Researcher: The target is a bacterial integron gene cassette protein, with the sequence: MNSGEWQLEDVVSRLARHSQRATYGAVGGVVGRIARSVMSGQPKTPANSFVVSASSGEPTGYTQSERHTSLRARASVISSAAALAVWLREHS

The starting minibinder is: MSEEELREFRRLRRAFRRVKRKFAAVIARKRAEGRLNKRAEYLIRSIEKDIEEAERLFRKIAKGKATKKEKELFELVLDEIDSLLEQLAAA

Structure prediction before any mutation:
């Protein structure tokens, strides 16, 4: 399993660089943190808005201005830790 | 209830139903395969606790009594259940 392999800051920055959304569960899985708290303590900025709820495809608790304007540029949302780990190795 | 609020409720209800269906399906598959080891049992118990929390929050949402933070927590609990279901399927 790919849990705990990645640092949160690296994961989020790559998602933002590529305008790619991933769910709290997927990100939590690759960084080794529980999904409900993986983004706890992180500022609500456009760069951090690519970590999203699976149910809405939107970042929880963000206002419109806090979301990146390219948030939905890609239709896909990476929803598993396994898929995110593969994606991270393929995108720097 | 506004149109926006009703749309939100239906989305949350559908999301909750989906994770419960996934849970039932994964358990059925594990039982059919004979793969209910100790890790699977631990994950099942963790998912059951999260479902109980989600049920409590959902009842408040359905009554129109949930705060914005409670709706946000509900979504995060569902995202956690999805993560645990992935682990259970792999266990």
């Amino acid at each position: 399993m790919n849990s705990g392999e990645w640092q949160l800051e690296d994961v989020v920055s790559r998602l933002a660089r590529h305008s790619q959304r991933a769910t709290y569960g997927a990100v939590g899985g690759v960084v080794g943190r529980i999904a409900r708290s993986v983004m706890s303590g992180q500022p609500k900025t456009p760069a951090n808005s690519f970590v999203v709820s699976a149910s809405s495809g939107e970042p929880t608790g963000y206002t419109q201005s806090e979301r990146h304007t390219s948030l939905r540029a890609r239709a896909s949302v990476i929803s598993s830790a396994a898929a995110l780990a593969v994606w991270l190795r393929e995108h720097s | 209830m506004s149109e926006e609020e009703l749309r939100e409720f239906r989305r949350l209800r559908r999301a909750f139903r989906r994770v419960k269906r996934k849970f039932a399906a994964v358990i059925a598959r594990k039982r059919a395969e004979g793969r209910l080891n100790k890790r699977a049992e631990y994950l099942i118990r963790s998912i059951e606790k999260d479902i109980e929390e989600a049920e409590r929050l959902f009842r408040k949402i359905a009554k129109g009594k949930a705060t914005k933070k409670e709706k946000e927590l509900f979504e995060l609990v569902l995202d956690e259940i999805d993560s645990l279901l992935e682990q259970l399927a792999a266990a």

Modeller: All structures and binding effects here come from prediction rather than measurement.

Researcher: Does D50Y, in the binder's second helix, favour or disfavour binding?

Modeller: It strongly disfavours predicted binding. The binder's Asp50 forms a salt bridge with Arg36, in a target loop. Tyrosine is bulky and uncharged, so it cannot keep that pairing, and the mutant has no reliable modelled pose. Asp50 stays.

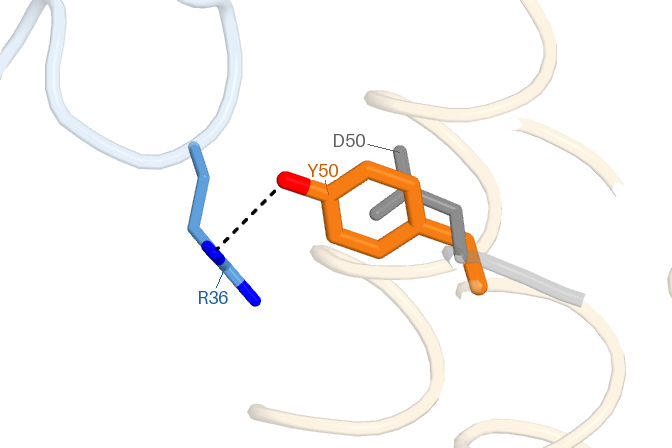
D50Y beside the target's Arg36, with the old side chain in gray, the new one in orange and target residues in blue. In every panel, a dashed line is a polar contact in that particular model; some don't hold up in repeat predictions, and the text doesn't count them.

Researcher: Is the A90P mutant, at the end of the third helix, going to bind worse?

Modeller: Yes, it is predicted to be worse, so Ala90 stays. Neither residue makes steady contact with the target, but other contacts shift. The binder's Glu80 trades its salt bridge with the target's Arg36 for a hydrogen bond to the Ala35 backbone. The binder's Ser83 leaves the target's Gly25, and its Glu86 loses a hydrogen bond to the target's Ala82 backbone. Proline may disturb how the helix sits.

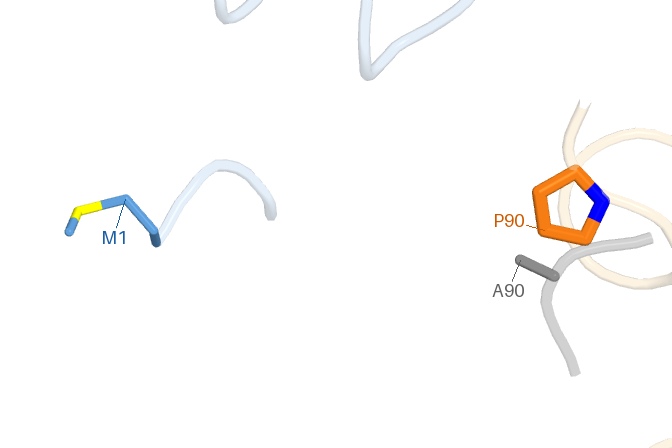
A90P, shown with the target's Met1.

Researcher: Estimate whether E80S, in the third helix, improves, impairs or maintains binding.

Modeller: It likely impairs it severely. The binder's Glu80 lies against the target's Arg36 and pairs with its charge. Serine is short and neutral, and with it the model cannot settle on a position for the binder. The parent sequence is unchanged.

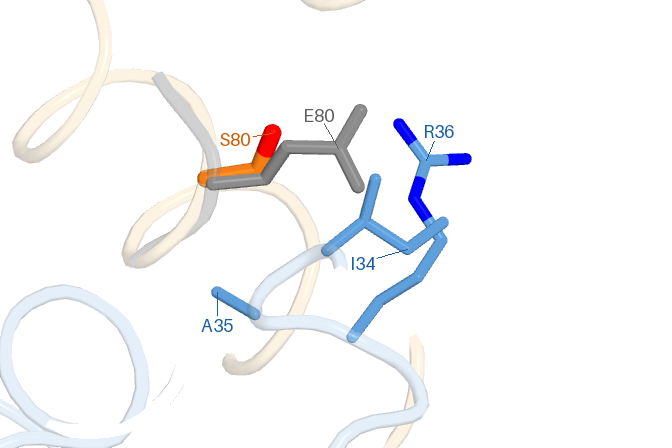
E80S, shown with the target's Ile34, Ala35 and Arg36.

Researcher: Would V77I, in the same helix, bind less well than the parent sequence?

Modeller: No, it is expected to bind better. The binder's Val77 only grazes the target's Arg36, whereas isoleucine rests against it. The extra carbon probably fills a little space beside the arginine, whose long side chain offers surface as well as charge. This mutant becomes the parent sequence.

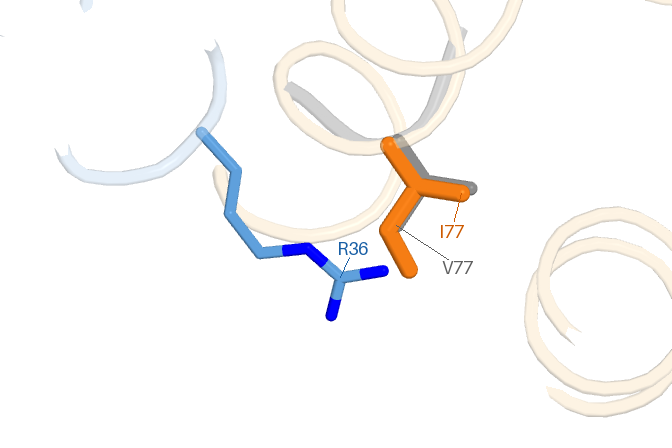
V77I, shown with the target's Arg36.

Researcher: With Ile77 in place, does D50Y favour or disfavour binding?

Modeller: It still heavily disfavours it in the predictions. The salt bridge to the target's Arg36 is removed and no dependable pose emerges, so Ile77 apparently cannot compensate. Asp50 is retained.

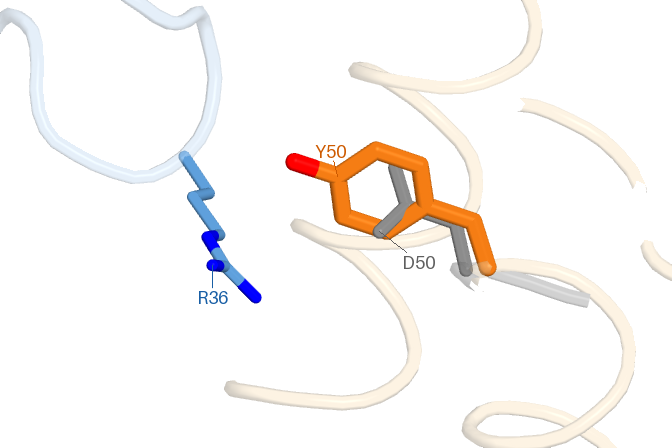
D50Y in the Ile77 binder, shown with the target's Arg36.

Researcher: Is the S83Q mutant, in the third helix, going to bind worse?

Modeller: No, its predicted binding is far better. The binder's Ser83 rests only on Gly25, in a target helix. Glutamine keeps that contact, extends to Ile34 and Ala35 in the target's loop, and hydrogen-bonds to the backbone of Arg33 and Ala35. Its length and amide tip seem well suited to that exposed backbone. The binder's Asp79 gives up its hydrogen bond to the target's Ser53, but the gain appears to outweigh this. The parent sequence now carries V77I/S83Q.

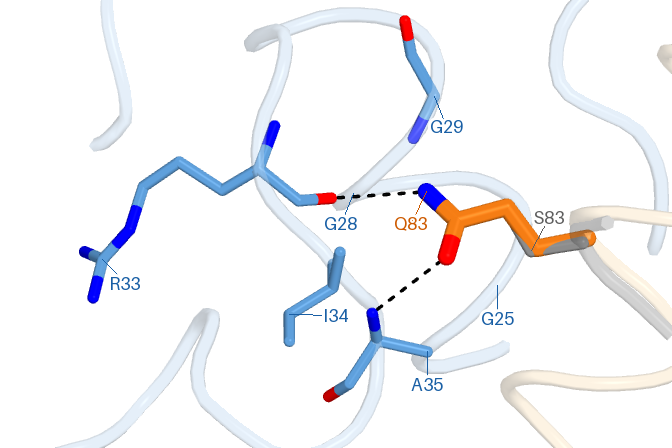
S83Q, shown with the target's Gly25, Gly28, Gly29, Arg33, Ile34 and Ala35.

Researcher: On that parent sequence, estimate the effect of D50Y.

Modeller: It likely impairs binding greatly. This time the mutant does have a modelled pose, but Tyr50 merely brushes the target's Arg36 where aspartate forms a salt bridge. The same outcome on each background suggests that an aromatic ring is a poor substitute for the charge. Asp50 remains.

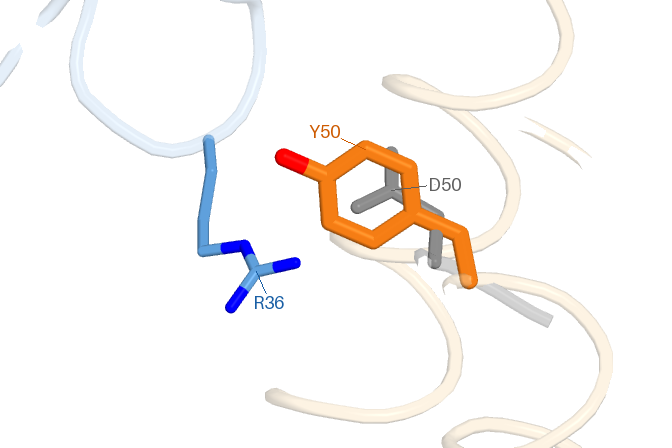
D50Y in the V77I/S83Q binder, shown with the target's Arg36.

Researcher: Would E55R, in the second helix, bind less well than the parent sequence?

Modeller: No, it is predicted to bind about as well. Neither glutamate nor arginine at binder position 55 holds a contact with the target, which probably explains why reversing the charge matters little. The replacement is not carried forward.

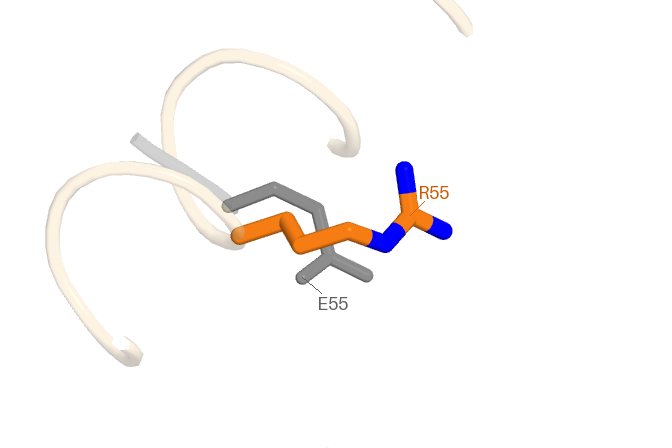
E55R, with no target residue near enough to draw.

Researcher: Comment on whether E52R, in that same helix, favours or disfavours binding.

Modeller: It does neither in the predictions. The binder's neighbouring Glu53 forms a salt bridge with the target's Arg36, but position 52 has no lasting contact with either side chain. An acid's value seems to depend on exactly where it points. Glu52 stays.

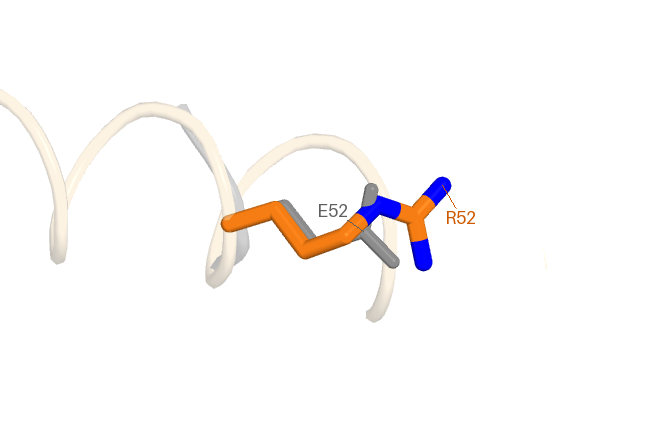
E52R, with no target residue close enough to show.

Researcher: Is the K65E mutant going to bind worse?

Modeller: No, about equally, by prediction. Lys65 lies in the binder's loop before the third helix, and neither it nor glutamate engages the target steadily. Extra negative charge without a partner seems to offer nothing, and the parent sequence stands.

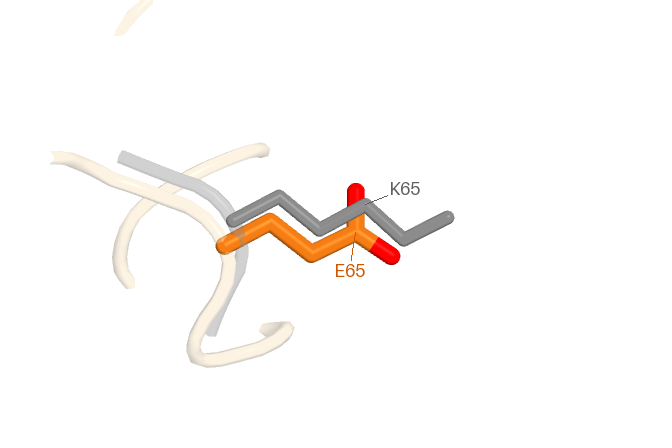
K65E, with no target residue within drawing range.

Researcher: Estimate what E72S, early in the third helix, does to binding.

Modeller: It likely maintains it. The binder's Glu72 leans on Thr60 in a target loop, while the shorter serine only skims Thr60 and Gly61. That packing apparently contributes little, though serine brings no advantage and is not adopted.

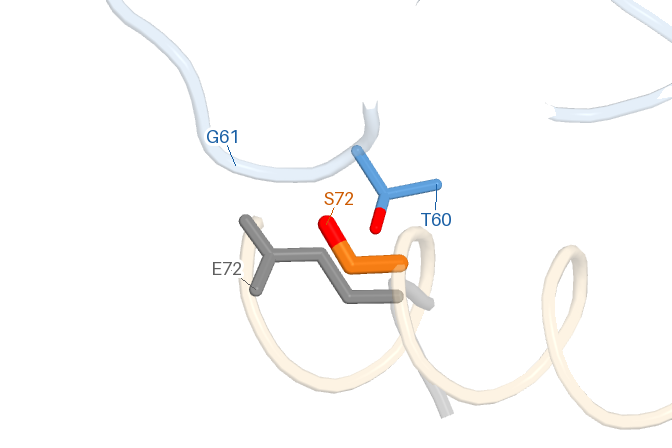
E72S, shown with the target's Thr60 and Gly61.

Researcher: Would E86P, late in the third helix, bind less well than the parent sequence?

Modeller: Yes, it is expected to bind less well. The binder's Glu86 sits against the target's Ser80 and Ala81 and hydrogen-bonds to the backbone of Ala81 and Ala82. These alanines begin a helix, where free backbone NH groups suit a carboxylate. Proline loses those contacts and may also distort the binder's helix. The hydrogen bond from the binder's Asp79 to the target's Ser53 returns, but does not make up the difference. Glu86 stays.

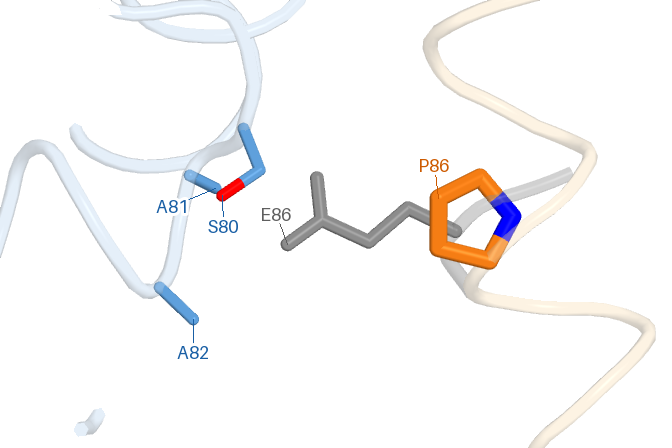
E86P, shown with the target's Ser80, Ala81 and Ala82.

Researcher: Does E80N favour or disfavour binding?

Modeller: It sharply disfavours predicted binding. Asparagine can form hydrogen bonds, but it is shorter than the binder's Glu80 and cannot make its salt bridge with the target's Arg36. As with serine, there is no trustworthy pose, so polarity alone seems insufficient. Glu80 is kept.

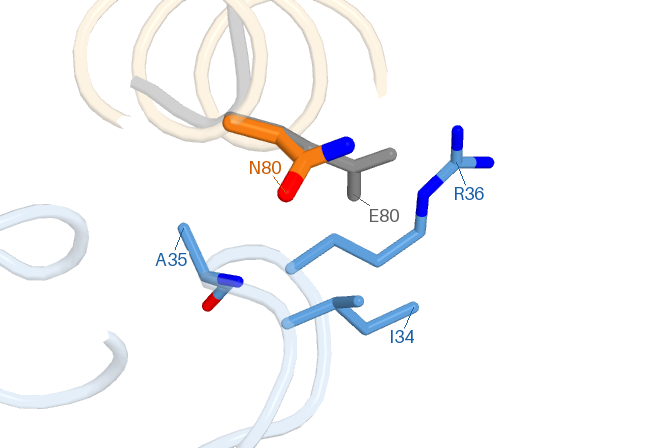
E80N laid onto the parent sequence's pose, with the target's Ile34, Ala35 and Arg36.

Researcher: Is the Q83I mutant going to bind worse?

Modeller: Yes, far worse in the model, so Gln83 stays. Isoleucine touches the target's Gly25, Gly29 and Ala81, but loses glutamine's packing on Ile34 and Ala35 and its hydrogen bonds to the loop backbone. The binder's Glu80 also exchanges its salt bridge with the target's Arg36 for a hydrogen bond to the Ala35 backbone, while the binder's Glu86 gains one to the target's Ser80. Taken with serine, this suggests that the position needs both reach and a polar tip.

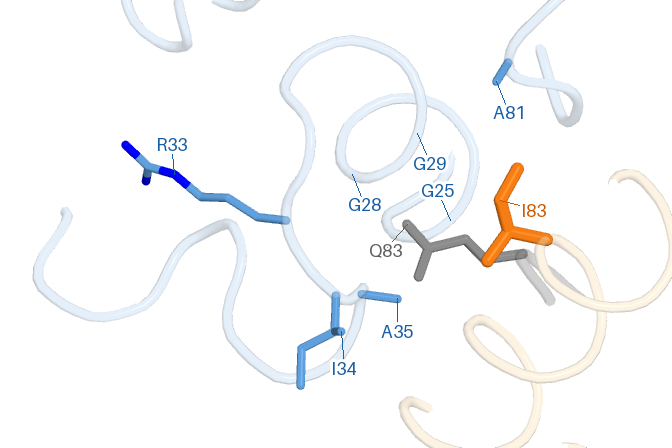
Q83I, shown with the target's Gly25, Gly28, Gly29, Arg33, Ile34, Ala35 and Ala81.

Researcher: Estimate whether E80I improves, impairs or maintains binding.

Modeller: It likely impairs it badly. A hydrophobic side chain cannot pair with the charge of the target's Arg36, and the binder's placement again becomes uncertain. Serine, asparagine and isoleucine all lack glutamate's charge and reach, which probably accounts for their shared outcome. The parent sequence keeps Glu80.

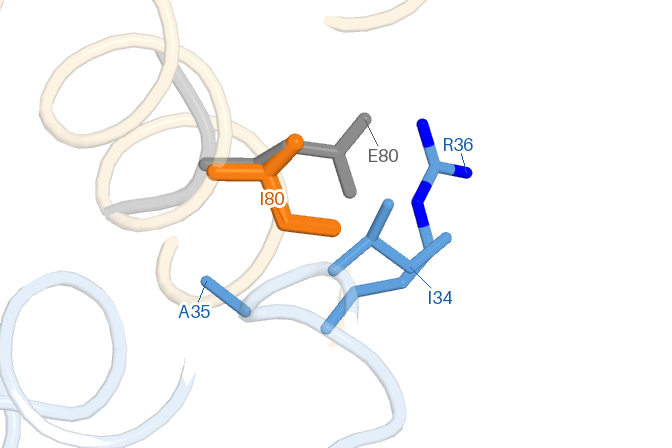
E80I superimposed on the parent sequence's pose, with the target's Ile34, Ala35 and Arg36.

Researcher: Would L76R, in the third helix, bind less well than the parent sequence?

Modeller: Yes, weaker binding is predicted, and Leu76 stays. The binder's leucine nestles against the target's Tyr24 and Arg36. Arginine keeps those contacts, adds Ala35 and hydrogen-bonds to the Arg36 backbone, and the binder's Asp79 regains its bond to the target's Ser53. The contacts alone therefore do not explain the decline. One possibility is the cost of partly burying a positive charge beside Arg36.

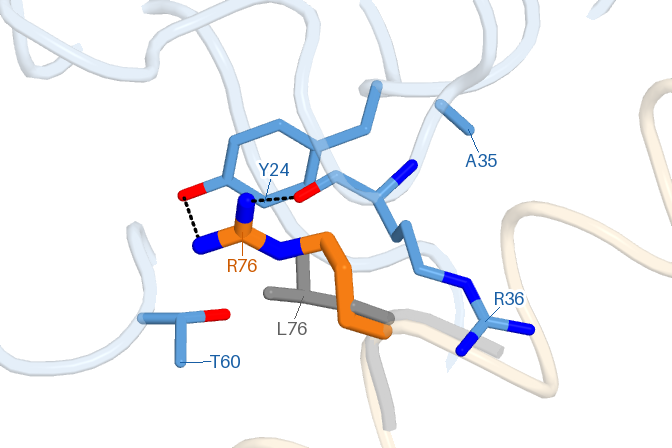
L76R, shown with the target's Tyr24, Ala35, Arg36 and Thr60.

Researcher: Comment on whether E86K favours or disfavours binding.

Modeller: It strongly disfavours computed binding. Lysine still touches the target's Ser80, but loses glutamate's packing on Ala81 and its hydrogen bonds to the Ala81 and Ala82 backbone. The binder's Asp79 again recovers its bond to the target's Ser53, without rescuing the mutant. Like proline, lysine has no side-chain acceptor for those NH groups, and its positive charge may be repelled at the start of a helix. Glu86 remains.

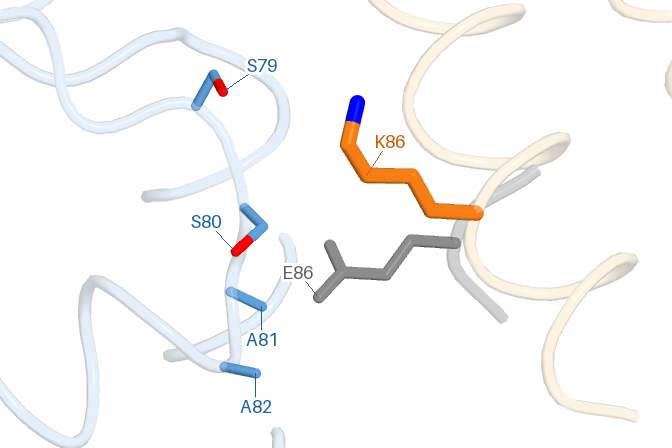
E86K, shown with the target's Ser79, Ser80, Ala81 and Ala82.

Researcher: Which design is best overall?

Modeller: V77I/S83Q, which is predicted to bind far better than the starting design and has a confidently modelled interface. Its sequence is: MSEEELREFRRLRRAFRRVKRKFAAVIARKRAEGRLNKRAEYLIRSIEKDIEEAERLFRKIAKGKATKKEKELFELILDEIDQLLEQLAAA

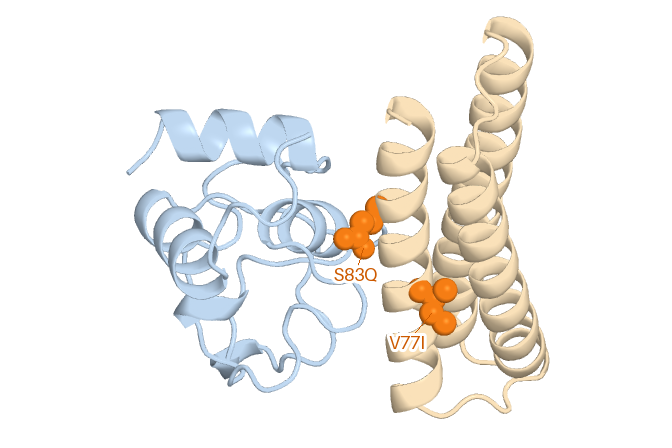
The final complex, with the target in pale blue, the binder in pale orange and side chains that differ from the start as orange spheres.

Researcher: What does this target want from a binder?

Modeller: The predictions favour acidic side chains around the target's Arg36, supplied by the binder's Asp50, Glu53 and Glu80. Nearby, they prefer leucine to arginine at binder position 76 and isoleucine to valine at 77, although Ile77's packing is not among the final model's main contacts. They also favour side chains that satisfy exposed target backbone: Gln83 for Arg33 and Ala35, and Glu86 for Ala81 and Ala82.

The binder's Arg11, Glu75 and Asp79 add hydrogen bonds along the target's Ser53 to Ser55 stretch, but these positions, like Glu53, are untested. Binder positions 52, 55, 65 and 72 tolerate the replacements tried. The predictions argue against removing the acid at 50, 80 or 86, a short or hydrophobic side chain at 83, a positive charge at 76, and proline late in the third helix.